Designing a nanobody against a YafQ family toxin

The target is a bacterial YafQ family toxin, part of a type II toxin-antitoxin system. The site spans its N-terminal strand, a neighbouring strand and two helices.

Target sequence: MLTPEKSTQFKRDQRKAEKQGKDFAKLRDVIKLLLEEKPLPQKCVDHLLSGNWKGYRDCHIENDWVLIYKIDKSQKVLLLQRLGSHAELFG

Starting nanobody: QLQLQESGPGLVKPSETLSLTCTVSGGSVSSRFSIVGWIRQPPGKGLEWIGHIFNGRYTYYEPSLENRVTISVDTSKNQFSLKLSSVTAADTAVYYCAREDLFTPSEHRGQGTLVTVSS

Modelled complex:
Amino acid sequence: MLTPEKSTQFKRDQRKAEKQGKDFAKLRDVIKLLLEEKPLPQKCVDHLLSGNWKGYRDCHIENDWVLIYKIDKSQKVLLLQRLGSHAELFG
Amino acid sequence: QLQLQESGPGLVKPSETLSLTCTVSGGSVSSRFSIVGWIRQPPGKGLEWIGHIFNGRYTYYEPSLENRVTISVDTSKNQFSLKLSSVTAADTAVYYCAREDLFTPSEHRGQGTLVTVSS
Repeated sequence: MLTPEKSTQFKRDQRKAEKQGKDFAKLRDVIKLLLEEKPLPQKCVDHLLSGNWKGYRDCHIENDWVLIYKIDKSQKVLLLQRLGSHAELFG
Repeated sequence: QLQLQESGPGLVKPSETLSLTCTVSGGSVSSRFSIVGWIRQPPGKGLEWIGHIFNGRYTYYEPSLENRVTISVDTSKNQFSLKLSSVTAADTAVYYCAREDLFTPSEHRGQGTLVTVSS
């Protein structure tokens, strides 16, 4: 099982998502699969990012609610980098 | 109300081991999906992350410290601890214990304890 790390911005994103009434059970289900290094369901559209996000992955918790994360296999770390809408994360 | 309190010696000699304990009250040190750990602030500098334990089992330490640091949990006393070996003056700092939850924005931090490394 990987060890999680929440970035400073992810912590702010979590607070925003809580105020928006997002369903954290959906976030929990995705994060559990990532911690166990299991594949995400196809509906999450999990994929590598490029450009300024090179090395990071994007997956959808639900429509227009995105998790940006990175796995460091050598350190066994799951870095939770950002959480939010496409406009918030990429706009 | 969940509270964290640091305890331990405020003065440690060079080359010895710095040892601190964090006592958790109003909650469990080993709650599922909890992240407990240590940060420090050297004089005149920003906060520096030392390391944490996830779920009472999975450790991650700052790479520059990992050969000197051990973080442990004692569920019977509802405590977790920091041991930092071979200290130098560069390890003088205010040390804070911290707890957060993985799936919620909940965060808690102790009020800090100054540890001075000096002869």

Nothing here rests on binding measurements; every structure and outcome is a prediction. Residues are numbered sequentially along each chain, without an antibody numbering scheme. Each variant edits the best nanobody so far, called the parent, and is compared with it.

What does I35L/Y58F do to the starting design? Computed binding stays about level, and the parent is retained. In the binder's CDR1, Leu35 rests against target Pro4, which isoleucine only grazed, while either ring at CDR2 position 58 meets target Met1. Gains and losses elsewhere may cancel.

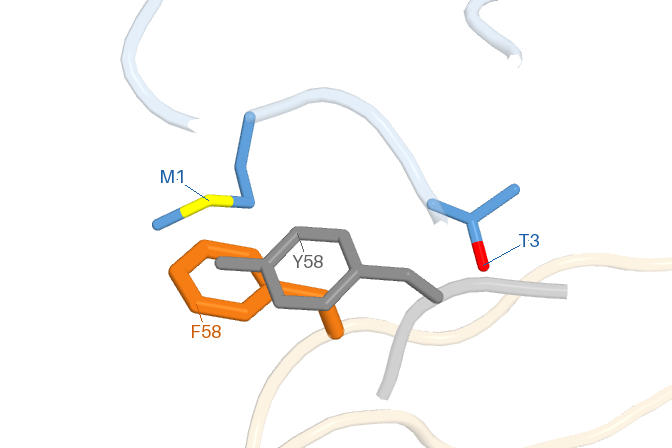
Y58F beside target Met1 and Thr3, with the old side chain gray, the new one orange and target residues blue. The close-ups each come from a single predicted structure, whose polar contacts are dashed; only those that persist from model to model count as bonds in the text.

How does Y58V/D101E/T104Q fare? It is predicted to weaken binding. CDR3 positions 101 and 104 keep their backbone hydrogen bonds to target Lys6, but the short Val58 hardly reaches target Met1. That lost packing may contribute, as may the loss of binder Glu107's salt bridge to target Arg15.

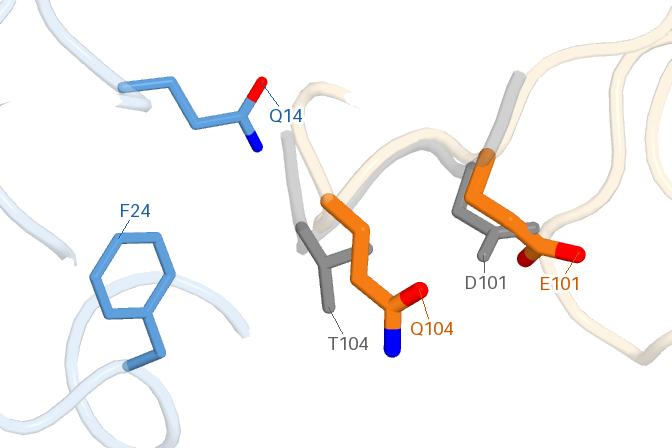
T104Q and D101E with target Gln14 and Phe24.

What would you expect from H52R/F54V/P105E? Computed binding goes down sharply. In the parent, His52 hydrogen-bonds to the backbone of target Pro4, Phe54 covers target Pro4 and Leu35, and Pro105 lies against target Gln14, Arg15 and Glu18. The variant cannot be placed reliably, so its contacts offer no explanation.

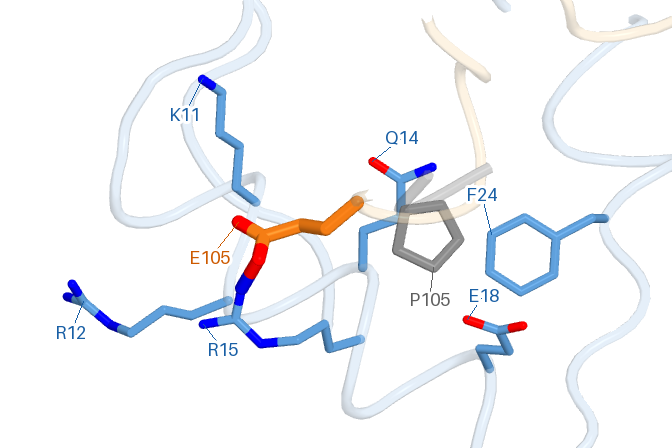
P105E among target Lys11, Gln14, Arg15, Glu18 and Phe24.

And E100T/F103Y? Computed binding goes down. Binder Glu100 formed salt bridges with target Lys6 and Lys11, which neutral threonine cannot replace. Tyr103 lies against target Arg28 and Ile31, as phenylalanine did. Either the lost charge or the added hydroxyl could be responsible.

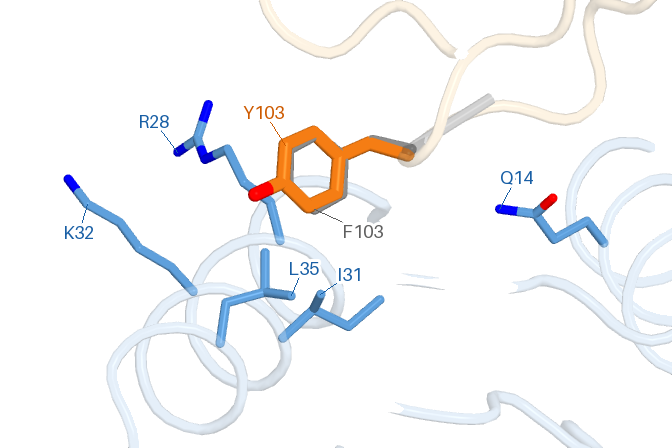
F103Y with target Gln14, Arg28, Ile31 and Lys32.

What happens with F33Y/I35L, both in CDR1? The pair is predicted to strengthen binding, and this variant becomes the parent. Tyr33 keeps the old ring's contact with target Lys32 and also reaches target Leu35, while the binder's own Leu35 only brushes target Pro4. Binder Thr104 also gains contact with target Phe24. Broader nonpolar packing plausibly helps, though neither edit is tested alone.

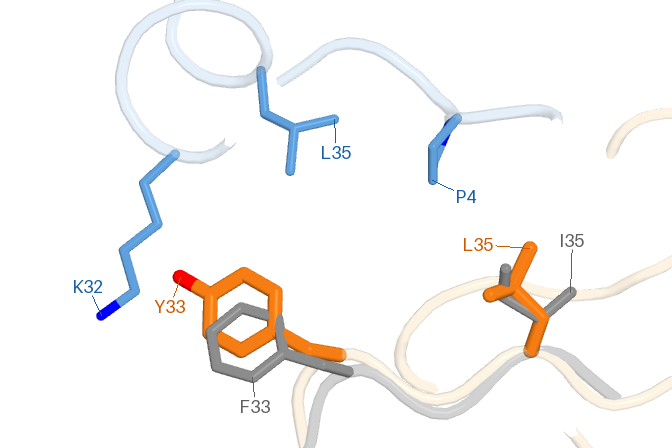
F33Y and I35L near target Pro4, Lys32 and Leu35.

Where does Y33F/F103Y take this parent? Computed binding falls. Binder position 33 loses its hold on target Lys32 and Leu35, and Tyr103 keeps target Arg28 and Ile31 but no longer meets Lys32. Thinner coverage of this helix is a likely cause.

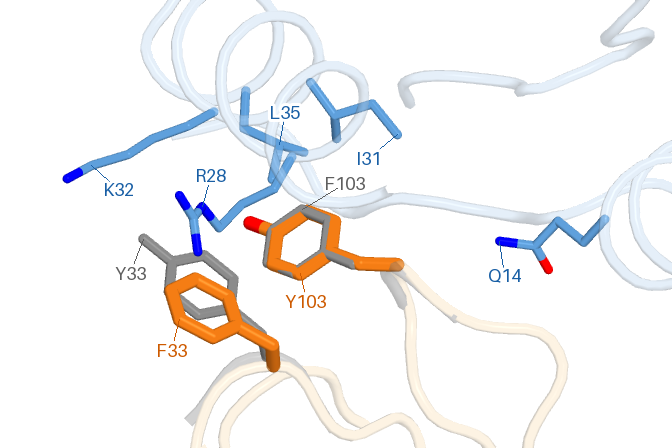
F103Y and Y33F with target Arg28, Ile31, Lys32 and Leu35.

What about F54L/Y58F/S106T? These edits are predicted to weaken binding greatly, and no dependable bound arrangement emerges. In the parent, Tyr58 meets target Met1 and Thr3, and Ser106 has no lasting partner. Leucine may cover target Pro4 and Leu35 less well than the flat ring of binder Phe54, but that is conjecture.

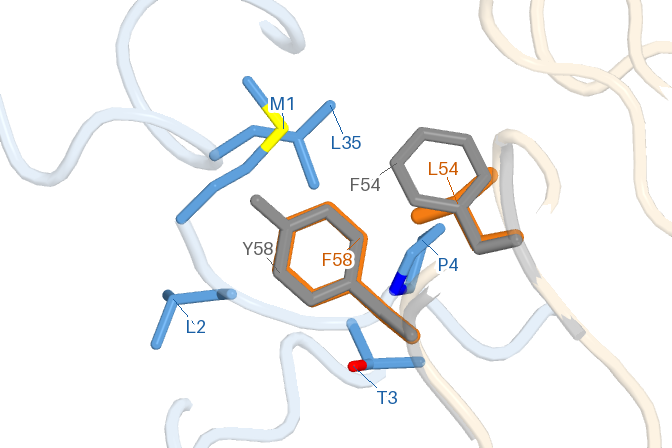
F54L and Y58F, laid onto the parent's pose, with target Met1, Thr3, Pro4 and Leu35.

How does L35M/L102Y compare? Computed binding drops steeply, and the binder's placement becomes uncertain. The parent's Leu35 makes little contact, but its Leu102 nestles among target Pro4, Lys6 and Ile31, between strand and helix. A bulkier, hydroxyl-bearing ring may not fit there.

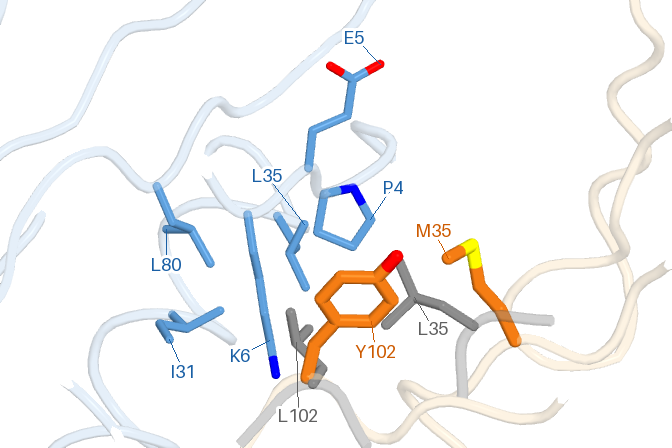
L102Y and L35M with target Pro4, Lys6, Ile31 and Leu80.

What follows from the adjacent edits T104H/P105Q? Computed binding goes far down. His104 loses threonine's backbone hydrogen bond to target Lys6, and both positions let go of target Phe24. Gln105 touches target Lys11, Arg15 and Glu18, and new polar contacts form elsewhere, but these apparently cannot replace the compact threonine and proline.

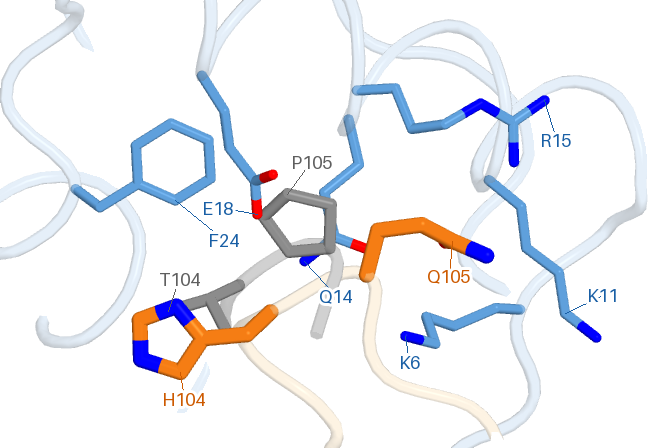
P105Q and T104H with target Lys6, Lys11, Arg15, Glu18 and Phe24.

What do you make of F54V/F103Y? It is predicted to weaken binding severely, leaving no trustworthy pose to inspect. The parent's Phe54 lies on target Pro4 and Leu35, and its Phe103 on target Arg28, Ile31 and Lys32. Shrinking one and making the other more polar could disrupt this hydrophobic packing.

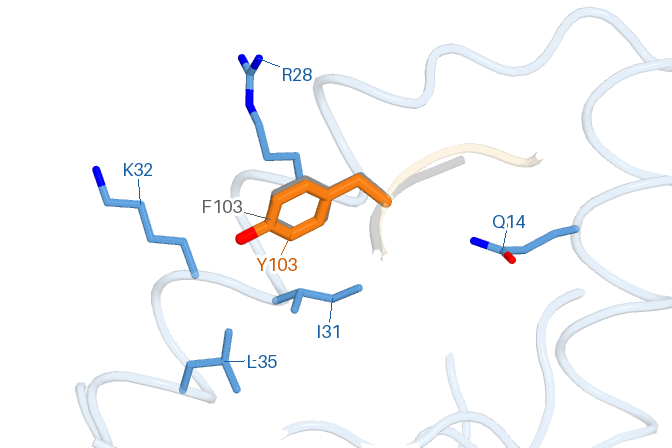
F103Y beside target Arg28, Ile31, Lys32 and Leu35.

Suppose the edits are F54Y/D101I/P105N: what then? Computed binding goes down a long way. Tyr54 and Ile101 preserve their predecessors' contacts, but Asn105 keeps only target Arg15, giving up Gln14, Glu18 and Phe24. Losing proline is thus a suspect, as is repulsion between binder Arg32 and target Lys32, now close together.

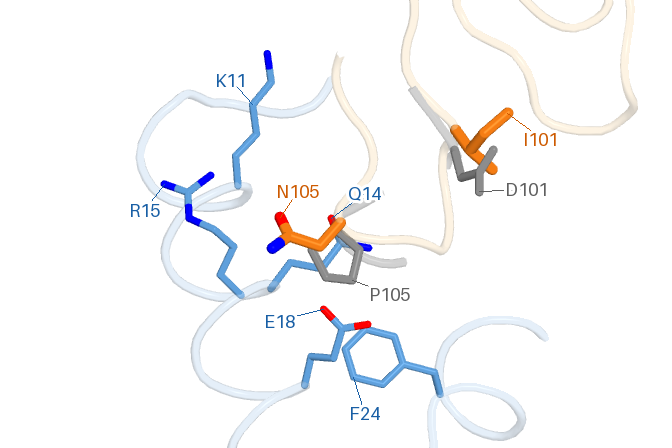
P105N and D101I with target Gln14, Arg15, Glu18 and Phe24.

What does S31E/Y60H bring? Computed binding goes up, and both edits pass into the new parent. His60 retains tyrosine's packing against target Glu5 and Val77 and adds a hydrogen bond to Glu5, whose carboxylate suits an imidazole donor. Binder position 31 has no stable contact before or after, so any contribution from it is unexplained.

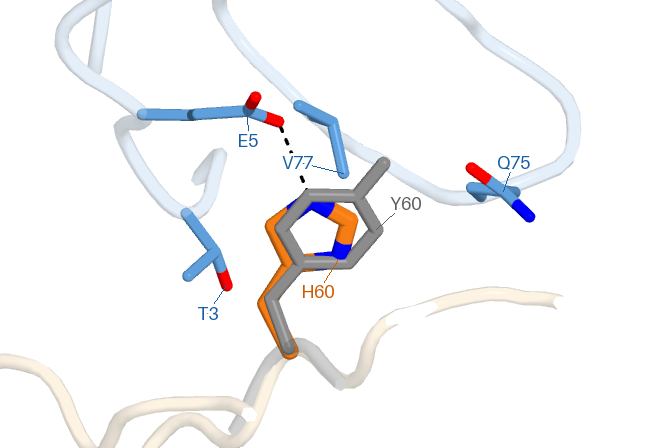
Y60H with target Thr3, Glu5, Gln75 and Val77.

How about S34Y/Y58F/E100T? The combination is predicted to strengthen binding and becomes the parent. Binder position 34 still lacks a steady partner, Phe58 keeps tyrosine's contacts with target Met1 and Thr3, and Thr100 trades a salt bridge with target Lys11 for packing against target Lys6. These contacts do not clearly explain the gain, but the charge at 100 is evidently dispensable here.

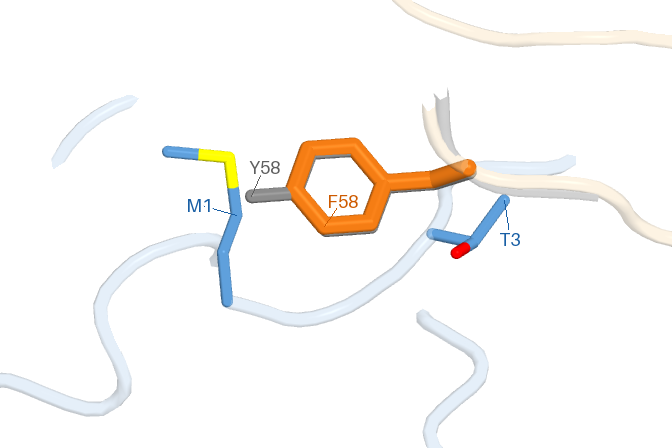
Y58F next to target Met1 and Thr3.

What is the effect of F58H/L102Y? Computed binding plunges, and the complex cannot be modelled with confidence. Histidine puts a polar ring where phenylalanine met target Met1 and Thr3, and tyrosine again replaces the leucine between target Pro4 and Ile31. Crowding at 102 would fit both L102Y variants, though each carries another edit.

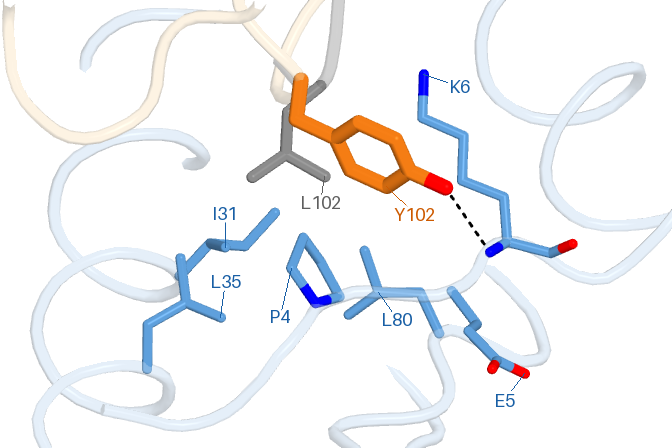
L102Y among target Pro4, Lys6, Ile31 and Leu80.

Where does Y33Q/L35K/L102D lead? It is predicted to weaken binding heavily, with no reliable pose. Three binder side chains that covered target Pro4, Ile31 and Leu35 between them become polar or charged. Burying such groups against a nonpolar surface would probably be costly.

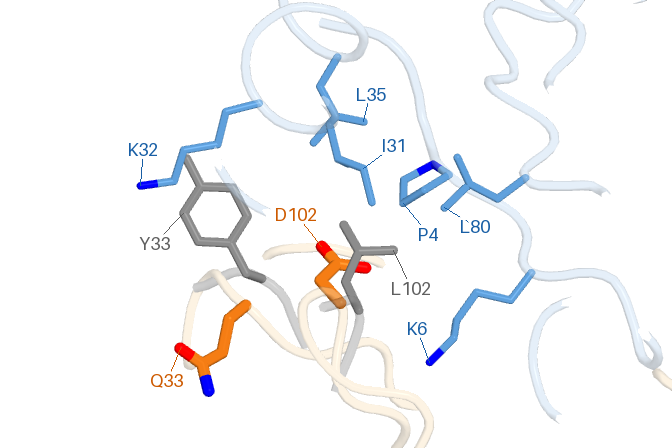
L102D and Y33Q, laid onto the parent's pose, with target Pro4, Ile31, Lys32 and Leu35.

And H60Y/T100N? Computed binding goes down markedly. Tyr60 still lies against target Glu5 and Val77 but lacks histidine's hydrogen bond, while Asn100 scarcely meets target Lys6, where threonine packed. Both losses may matter.

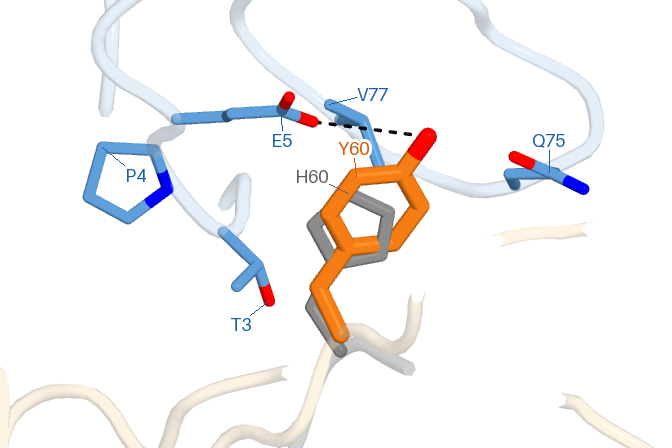
H60Y with target Thr3, Glu5, Gln75 and Val77.

What if two histidines change, in H52N/H60N? A large fall in computed binding follows. Asn52 loses both the hydrogen bond to the target's Pro4 backbone and the contact with its Glu5. Asn60 still bonds to target Glu5 but leaves Val77, and binder Phe54 slips off target Leu35. Asparagine seems to lack the ring's reach and surface.

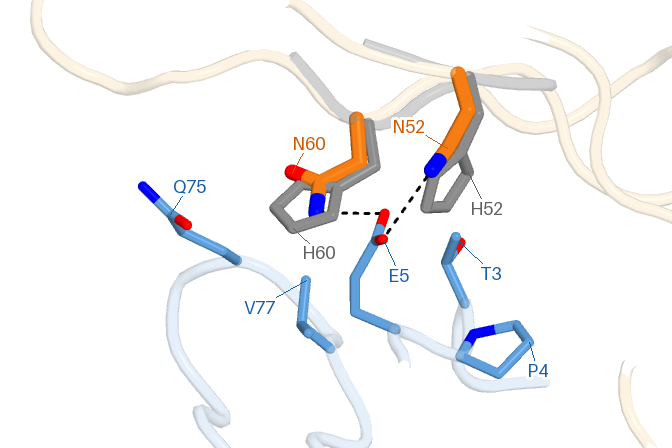
H60N and H52N with target Pro4, Glu5 and Val77.

How does T59H/H60N/E107D turn out? It is predicted to weaken binding substantially. Binder position 59 loses a faint touch on target Thr3, Asn60 keeps the bond to target Glu5 without histidine's packing, and the shorter Asp107 gives up the salt bridge to target Lys11. Similar polarity with less reach appears insufficient.

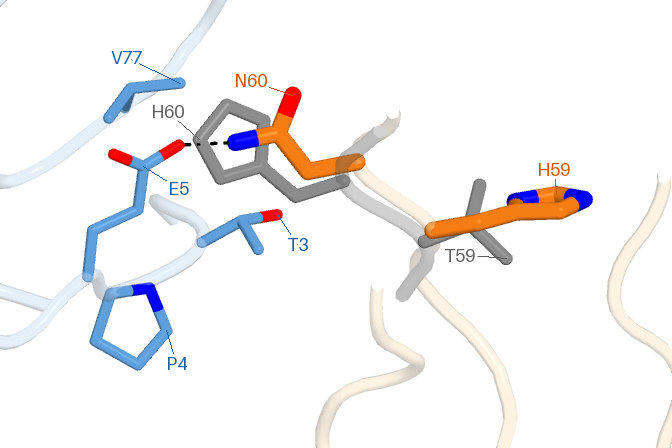
H60N and T59H with target Thr3, Glu5 and Val77.

The best design overall carries S31E/F33Y/S34Y/I35L/Y58F/Y60H/E100T. Its computed binding is far stronger than the start's, and its interface is confidently predicted.

Final nanobody: QLQLQESGPGLVKPSETLSLTCTVSGGSVSERYYLVGWIRQPPGKGLEWIGHIFNGRFTHYEPSLENRVTISVDTSKNQFSLKLSSVTAADTAVYYCARTDLFTPSEHRGQGTLVTVSS

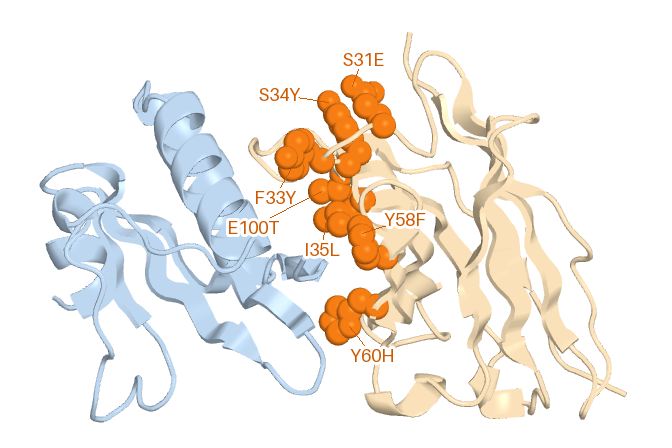
The final complex, with the target pale blue, the binder pale orange and side chains that differ from the start as orange spheres.

So what does this target want from a binder? Since edits always came in groups, preferences at single positions are inferences. The predictions favor a hydrophobic centre, with binder Phe54, Leu102 and Phe103 covering target Pro4, Ile31 and Leu35. Flanking it, they favor Tyr33 against target Lys32 and Leu35, and phenylalanine or tyrosine at 58 against target Met1.

Along the target's first strand, they favor histidines at binder positions 52 and 60, which both pack and hydrogen-bond. In CDR3, they favor compact Thr104 and Pro105 against target Phe24, and a glutamate at 107 long enough to reach target Lys11, while threonine can serve at 100. They argue against shrinking the contact rings to valine, leucine or asparagine, putting tyrosine at 102 or 103, charging the hydrophobic centre, or replacing Pro105 with a polar residue.